Fitting a Minibinder to a DUF2452 Domain-Containing Protein

A site built from strands and loops poses a mixed chemical problem: a binder must cover its nonpolar side chains while supplying partners for the polar groups that it shields from water. The target here, a DUF2452 domain-containing protein from Bilateria, presented such a site to a 64-residue helical minibinder. All structures and binding effects were computed rather than measured.

The target sequence, possibly one domain of the protein, was: MQKIELAKEIQKADTFVQANACNKLQVIAEQIRFLQSQAEKILLETKRNTDLHHVACNFIKVPGNIYHLYQRSSGQKYFGMLSPQEWHTPHEYMGSFRLEHDQSWTPAEYLVEKDNQLQVLEKVLAHSDGRSACRSIQNIDMEM

The starting binder was: GLSPEELMMRMQRARGGNPTRASLAKMKRYLRMAEREYGDDPDAQSTIEYMRGLVARAERILAQ

In binder helix 1, Gln12 lay against target Phe59 and Arg15 against target Met81. From helix 3, Glu49, Tyr50, Leu54, Arg57 and Arg60 engaged the target loop bearing Met81, Leu82, Glu86, Trp87 and His88. Each mutant was made from and compared with the working design, meaning the best so far.

Under p.Met8Phe + p.Thr47Ile, predicted affinity fell sharply. Neither Met8 in binder helix 1 nor Thr47 in helix 3 had touched the target consistently, and the mutant could not be placed reliably, so contacts did not explain the loss.

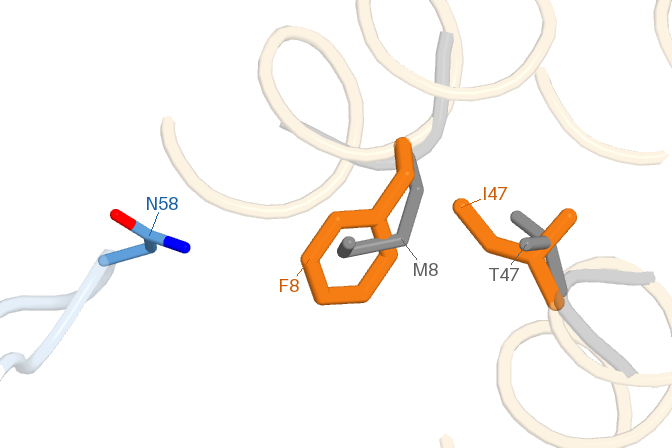
The p.Met8Phe + p.Thr47Ile mutant is overlaid on the earlier pose near target Asn58, with old side chains gray, new ones orange and target residues blue. In every panel, a dashed line is a polar contact in that particular model; a bond that most other predictions lack is treated as absent in the text.

For p.Thr47Ile alone, the computed verdict was strongly detrimental, with no dependable binding mode. Since binder Thr47 had no steady target partner, exchanging its hydroxyl for a larger hydrocarbon group may have disturbed the binder's own fold.

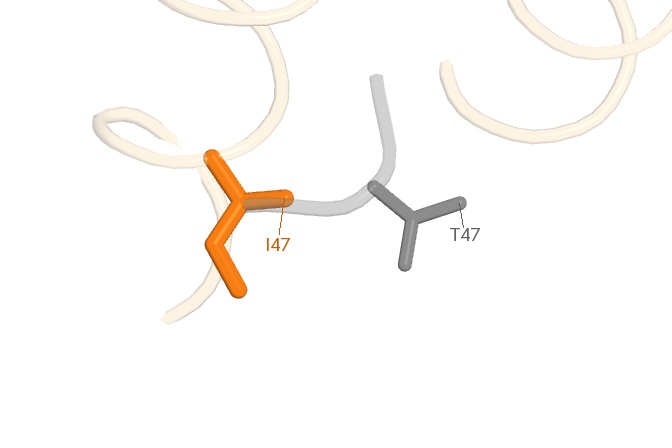
The p.Thr47Ile mutant is overlaid on the earlier pose, with no target residue near enough to draw.

The p.Glu5Trp + p.Met8Phe mutant was predicted to be a worse binder than the working design. Two aromatic rings entered helix 1 at positions that had lacked lasting target contacts, and the resulting complex was too uncertain to show what either did.

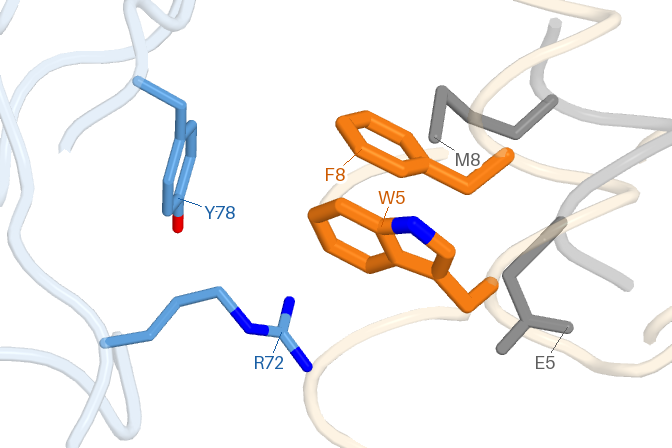
The p.Glu5Trp + p.Met8Phe mutations are shown with target Arg72 and Tyr78.

As a result of p.Arg57Leu, modelled affinity decreased greatly. From helix 3, the arginine had formed a salt bridge with target Glu86 and a hydrogen bond to the backbone of target Met81. A leucine side chain can make neither, which probably explained why no convincing complex emerged.

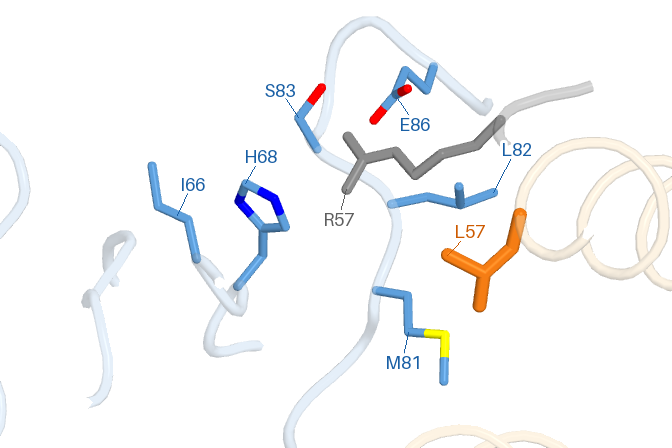
The p.Arg57Leu mutant is overlaid on the earlier pose among target residues including Met81, Leu82 and Glu86.

Carrying p.Met8Phe + p.Gly53Ile, the binder was expected to bind worse than the working design, and its placement was uncertain. Gly53 in helix 3 had only grazed target Leu82. A branched side chain may have crowded that spot, although its effect was not isolated.

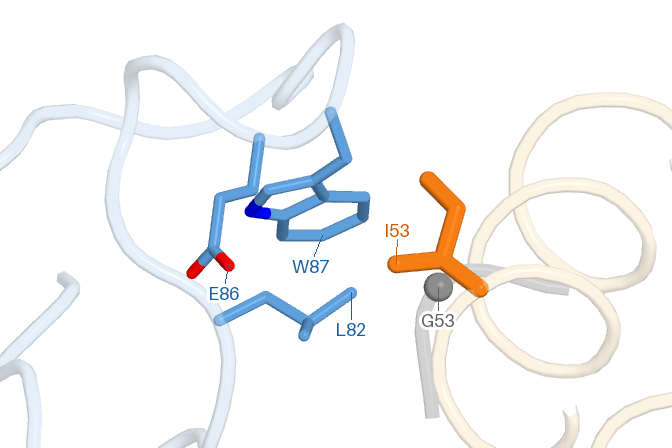
The p.Gly53Ile mutation is shown with target Leu82, Glu86 and Trp87.

Under p.Met8Phe alone, predicted affinity went down and the binding mode was unresolved. Binder Met8 had no steady target contact to lose, so perhaps the rigid ring fitted less readily than flexible methionine. This mutation could have contributed to the losses of the pairs containing it.

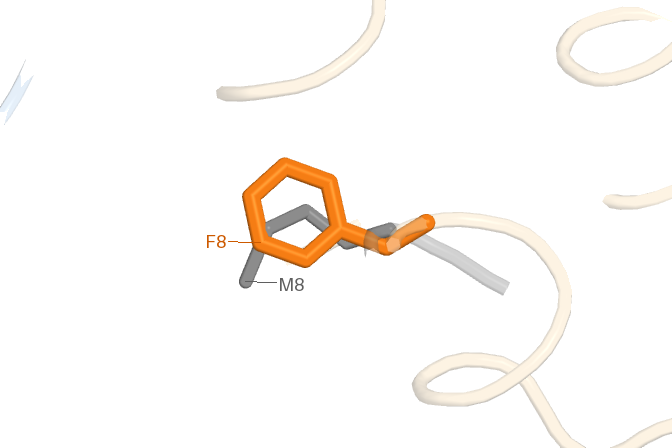
The p.Met8Phe mutation is shown, with no target residue within drawing range.

The computed verdict on p.Ser46Gly was detrimental. Ser46 in binder helix 3 had brushed target Trp87, His88 and Pro90, and the mutant had no reliable orientation. Such faint contacts offered little explanation.

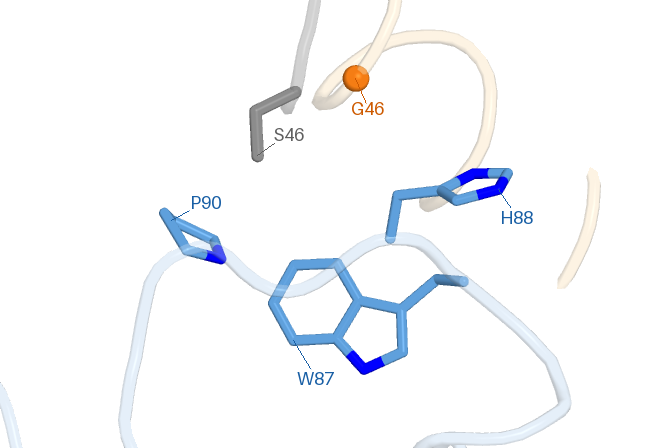
The p.Ser46Gly mutation is shown with target Trp87, His88 and Pro90.

The p.Leu54Ile mutant was modelled as a much worse binder than the working design, without a trustworthy fit. Leu54 in helix 3 had rested against target Met81 and Leu82. Isoleucine is similarly nonpolar but branches nearer the backbone, suggesting that shape or helix preference mattered here.

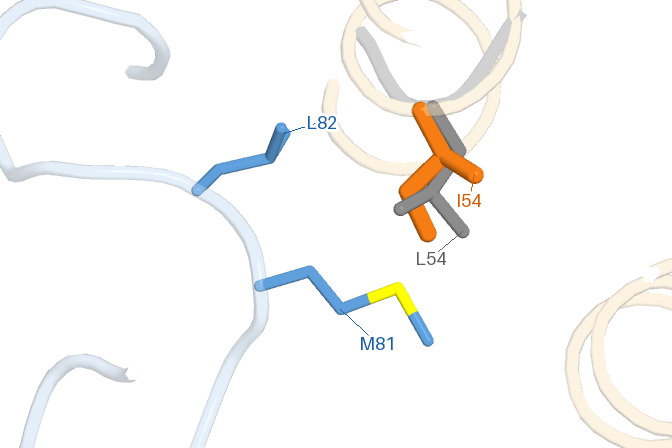
The p.Leu54Ile mutant is overlaid on the earlier pose beside target Met81 and Leu82.

As a result of p.Gln12Ala + p.Gly53Met, predicted affinity dropped steeply and the complex became ill defined. Alanine removed most of the binder side chain that had met target Phe59, while methionine added bulk near target Leu82. Either change could have been responsible.

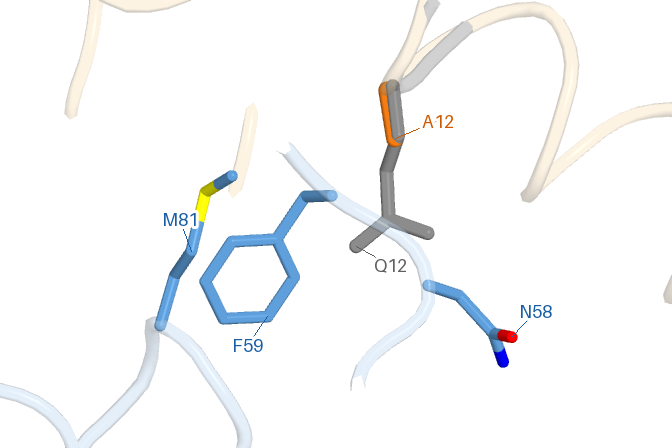
The p.Gln12Ala mutation is overlaid on the earlier pose with target Asn58, Phe59 and Met81.

Carrying p.Gly17Leu, the binder was expected to bind far worse than the working design and could not be positioned with confidence. Gly17 sat in a binder loop that skimmed target Ile60, Val62 and Asn65. Leucine may have lacked room, or resisted a backbone turn that glycine permits.

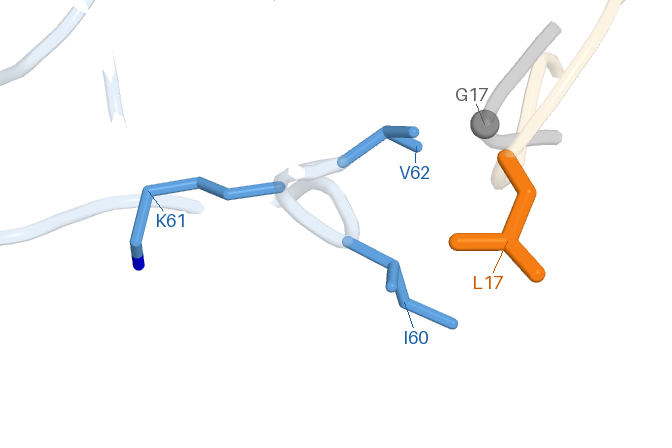
The p.Gly17Leu mutation is shown with target Ile60, Lys61 and Val62.

Under p.Glu5Trp + p.Ser46Gly, predicted affinity rose sharply, and this mutant replaced the starting binder as the working design. Where binder Glu5 had lacked a steady partner, Trp5 lay against target strand residues Arg72, Gln76 and Tyr78, whose flat groups suit a broad indole ring. Binder Met8 and Met9 also settled onto target Tyr78, and Gln12 gained a hydrogen bond to the backbone of target Phe79. In helix 3, Gly46 only grazed target Trp87 and His88, and Leu54 lost contact with target Leu82.

Because p.Ser46Gly alone had been unfavorable, the tryptophan probably drove the gain by anchoring helix 1. Its benefit evidently depended on context, however, since the earlier pairing with p.Met8Phe had lost ground.

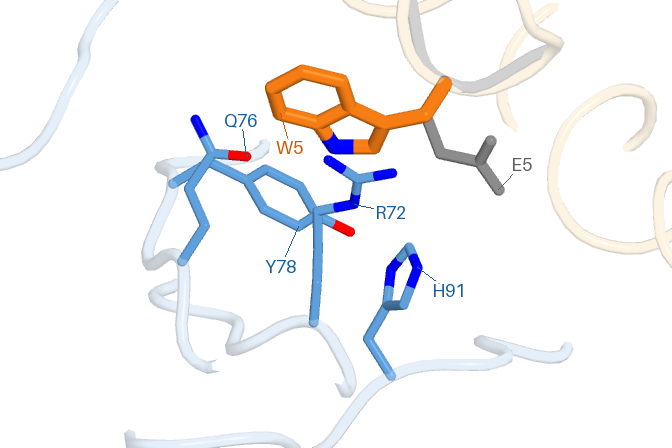
The p.Glu5Trp mutation is shown with target Arg72, Gln76, Tyr78 and His91, the old binder overlaid on the new pose.

For p.Arg15Tyr, the computed verdict was beneficial, and the mutation joined the working design. Both side chains reached from helix 1 to target Met81, but an aromatic face plausibly made a better partner for the sulfur-containing chain. Binder Gln12 also came to rest against Met81, while binder Tyr50 lost a contact with target Gly80.

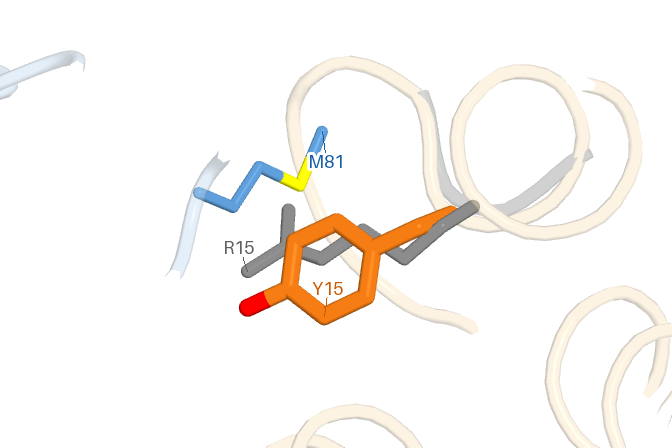
The p.Arg15Tyr mutation is shown with target Met81.

The p.Gln12His + p.Tyr50Phe mutant was predicted to be a far worse binder than the working design, with no clear placement. Binder Gln12 had touched target Phe59 and Met81 and hydrogen-bonded to the backbone at Phe79 and Met81. Binder Tyr50 had also bonded to the Met81 backbone while leaning on target Leu82 and Trp87. Phenylalanine lacks the hydroxyl and histidine differs from glutamine in reach, so either mutation could have broken this network.

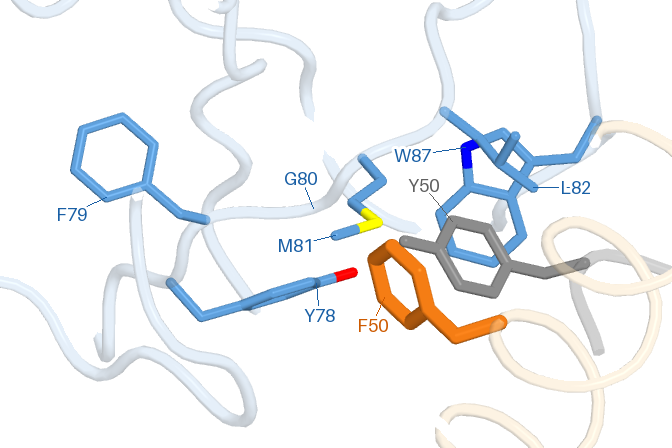
The p.Tyr50Phe mutation is shown with target residues including Met81, Leu82 and Trp87.

After p.Trp5Glu + p.Gln12Glu, modelled affinity held about level, and the working design was retained. Binder Glu5 traded the tryptophan's packing for a salt bridge with target Arg72, and Met8 and Met9 left target Tyr78. Binder Glu12 lost the glutamine's backbone bonds but stayed against target Phe59 and hydrogen-bonded to target Asn58. New backbone-to-backbone bonds joined binder Arg13 to target Asn58 and binder Gly16 to target Ile60. These polar contacts apparently offset the losses.

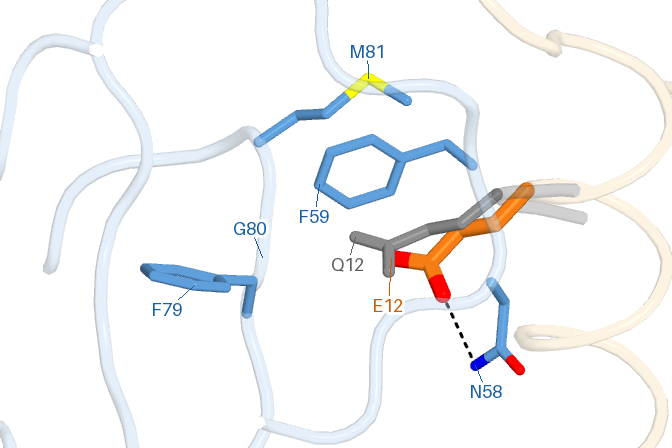
The p.Gln12Glu mutation is shown with target Asn58, Phe59, Phe79, Gly80 and Met81.

Carrying p.Pro4Tyr + p.Trp5Lys, the binder was expected to bind much worse than the working design. Position 4 in helix 1 had no steady target contact before or after. Lys5 kept none of the tryptophan's contacts, perhaps being repelled by target Arg72, and binder Met8 and Met9 again left target Tyr78. Gains elsewhere, including a salt bridge from binder Arg60 to target Glu86, did not compensate. The lysine seemed the likelier cause but was not tested alone.

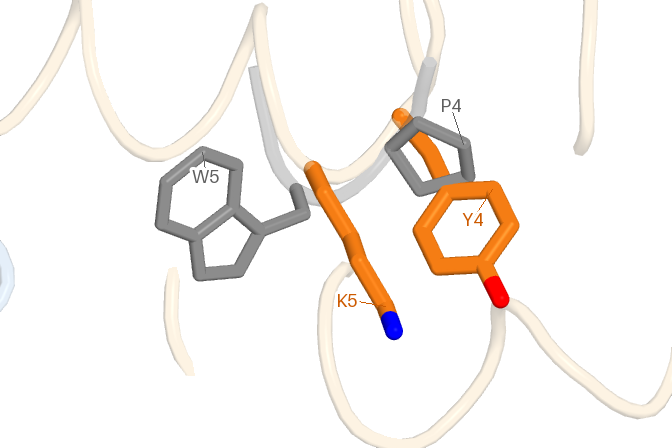
The p.Pro4Tyr + p.Trp5Lys mutations are shown with the old binder overlaid on the new pose and no target residue near enough to draw.

Under p.Met8Pro + p.Tyr15Leu, predicted affinity fell a long way, leaving no credible complex. Binder Met8 had lain against target Tyr78, and Tyr15 against target Met81. Proline, which lacks a backbone amide hydrogen, may have distorted helix 1, while leucine removed the aromatic face. Their effects could not be separated.

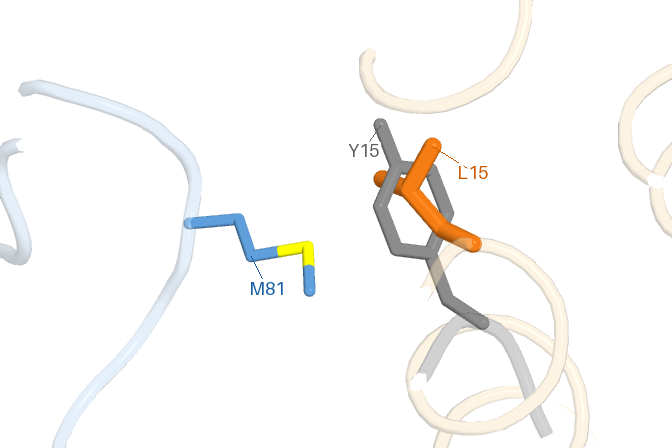
The p.Tyr15Leu mutation is shown with target Met81.

The best design overall carried p.Glu5Trp + p.Arg15Tyr + p.Ser46Gly. Its interface was confidently modelled, and it was predicted to bind far better than the starting binder.

Its sequence was: GLSPWELMMRMQRAYGGNPTRASLAKMKRYLRMAEREYGDDPDAQGTIEYMRGLVARAERILAQ

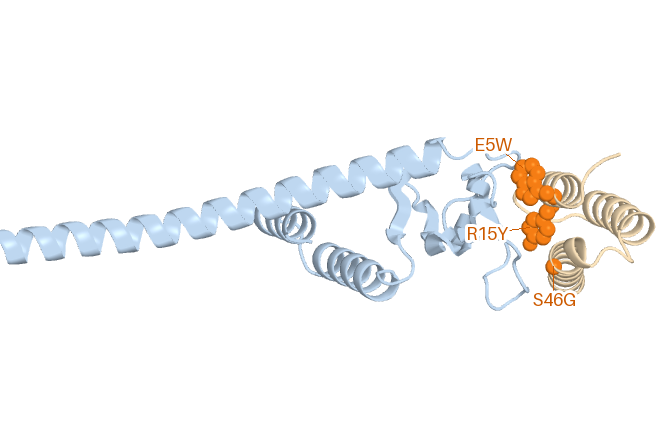
The whole final complex is shown with the target pale blue, the binder pale orange and the side chains that differ from the start as orange spheres.

Against this target, the predictions favored two helices converging on target Met81. In binder helix 1, they favored tryptophan at position 5 against target Arg72, Gln76 and Tyr78, supported by flexible Met8 and Met9, with glutamine at 12 bonding to the target backbone and an aromatic ring at 15 beside Met81. Glutamates at both 5 and 12 offered a comparable polar alternative. In helix 3, the favored design kept Tyr50 with its hydroxyl bound to the Met81 backbone, leucine at 54 for nonpolar packing, and arginine at 57 to bridge that backbone and target Glu86. Binder Glu49 engaged target Trp87 and His88, although, like Met9, it was never varied.

The predictions disfavored phenylalanine at binder position 8, leucine at 17 or 57, isoleucine at 47 or 54, and glycine at 46 on its own. With less certainty, because these changes came only in pairs, they also argued against lysine at 5, proline at 8, alanine or histidine at 12, leucine at 15, phenylalanine at 50 and added bulk at 53.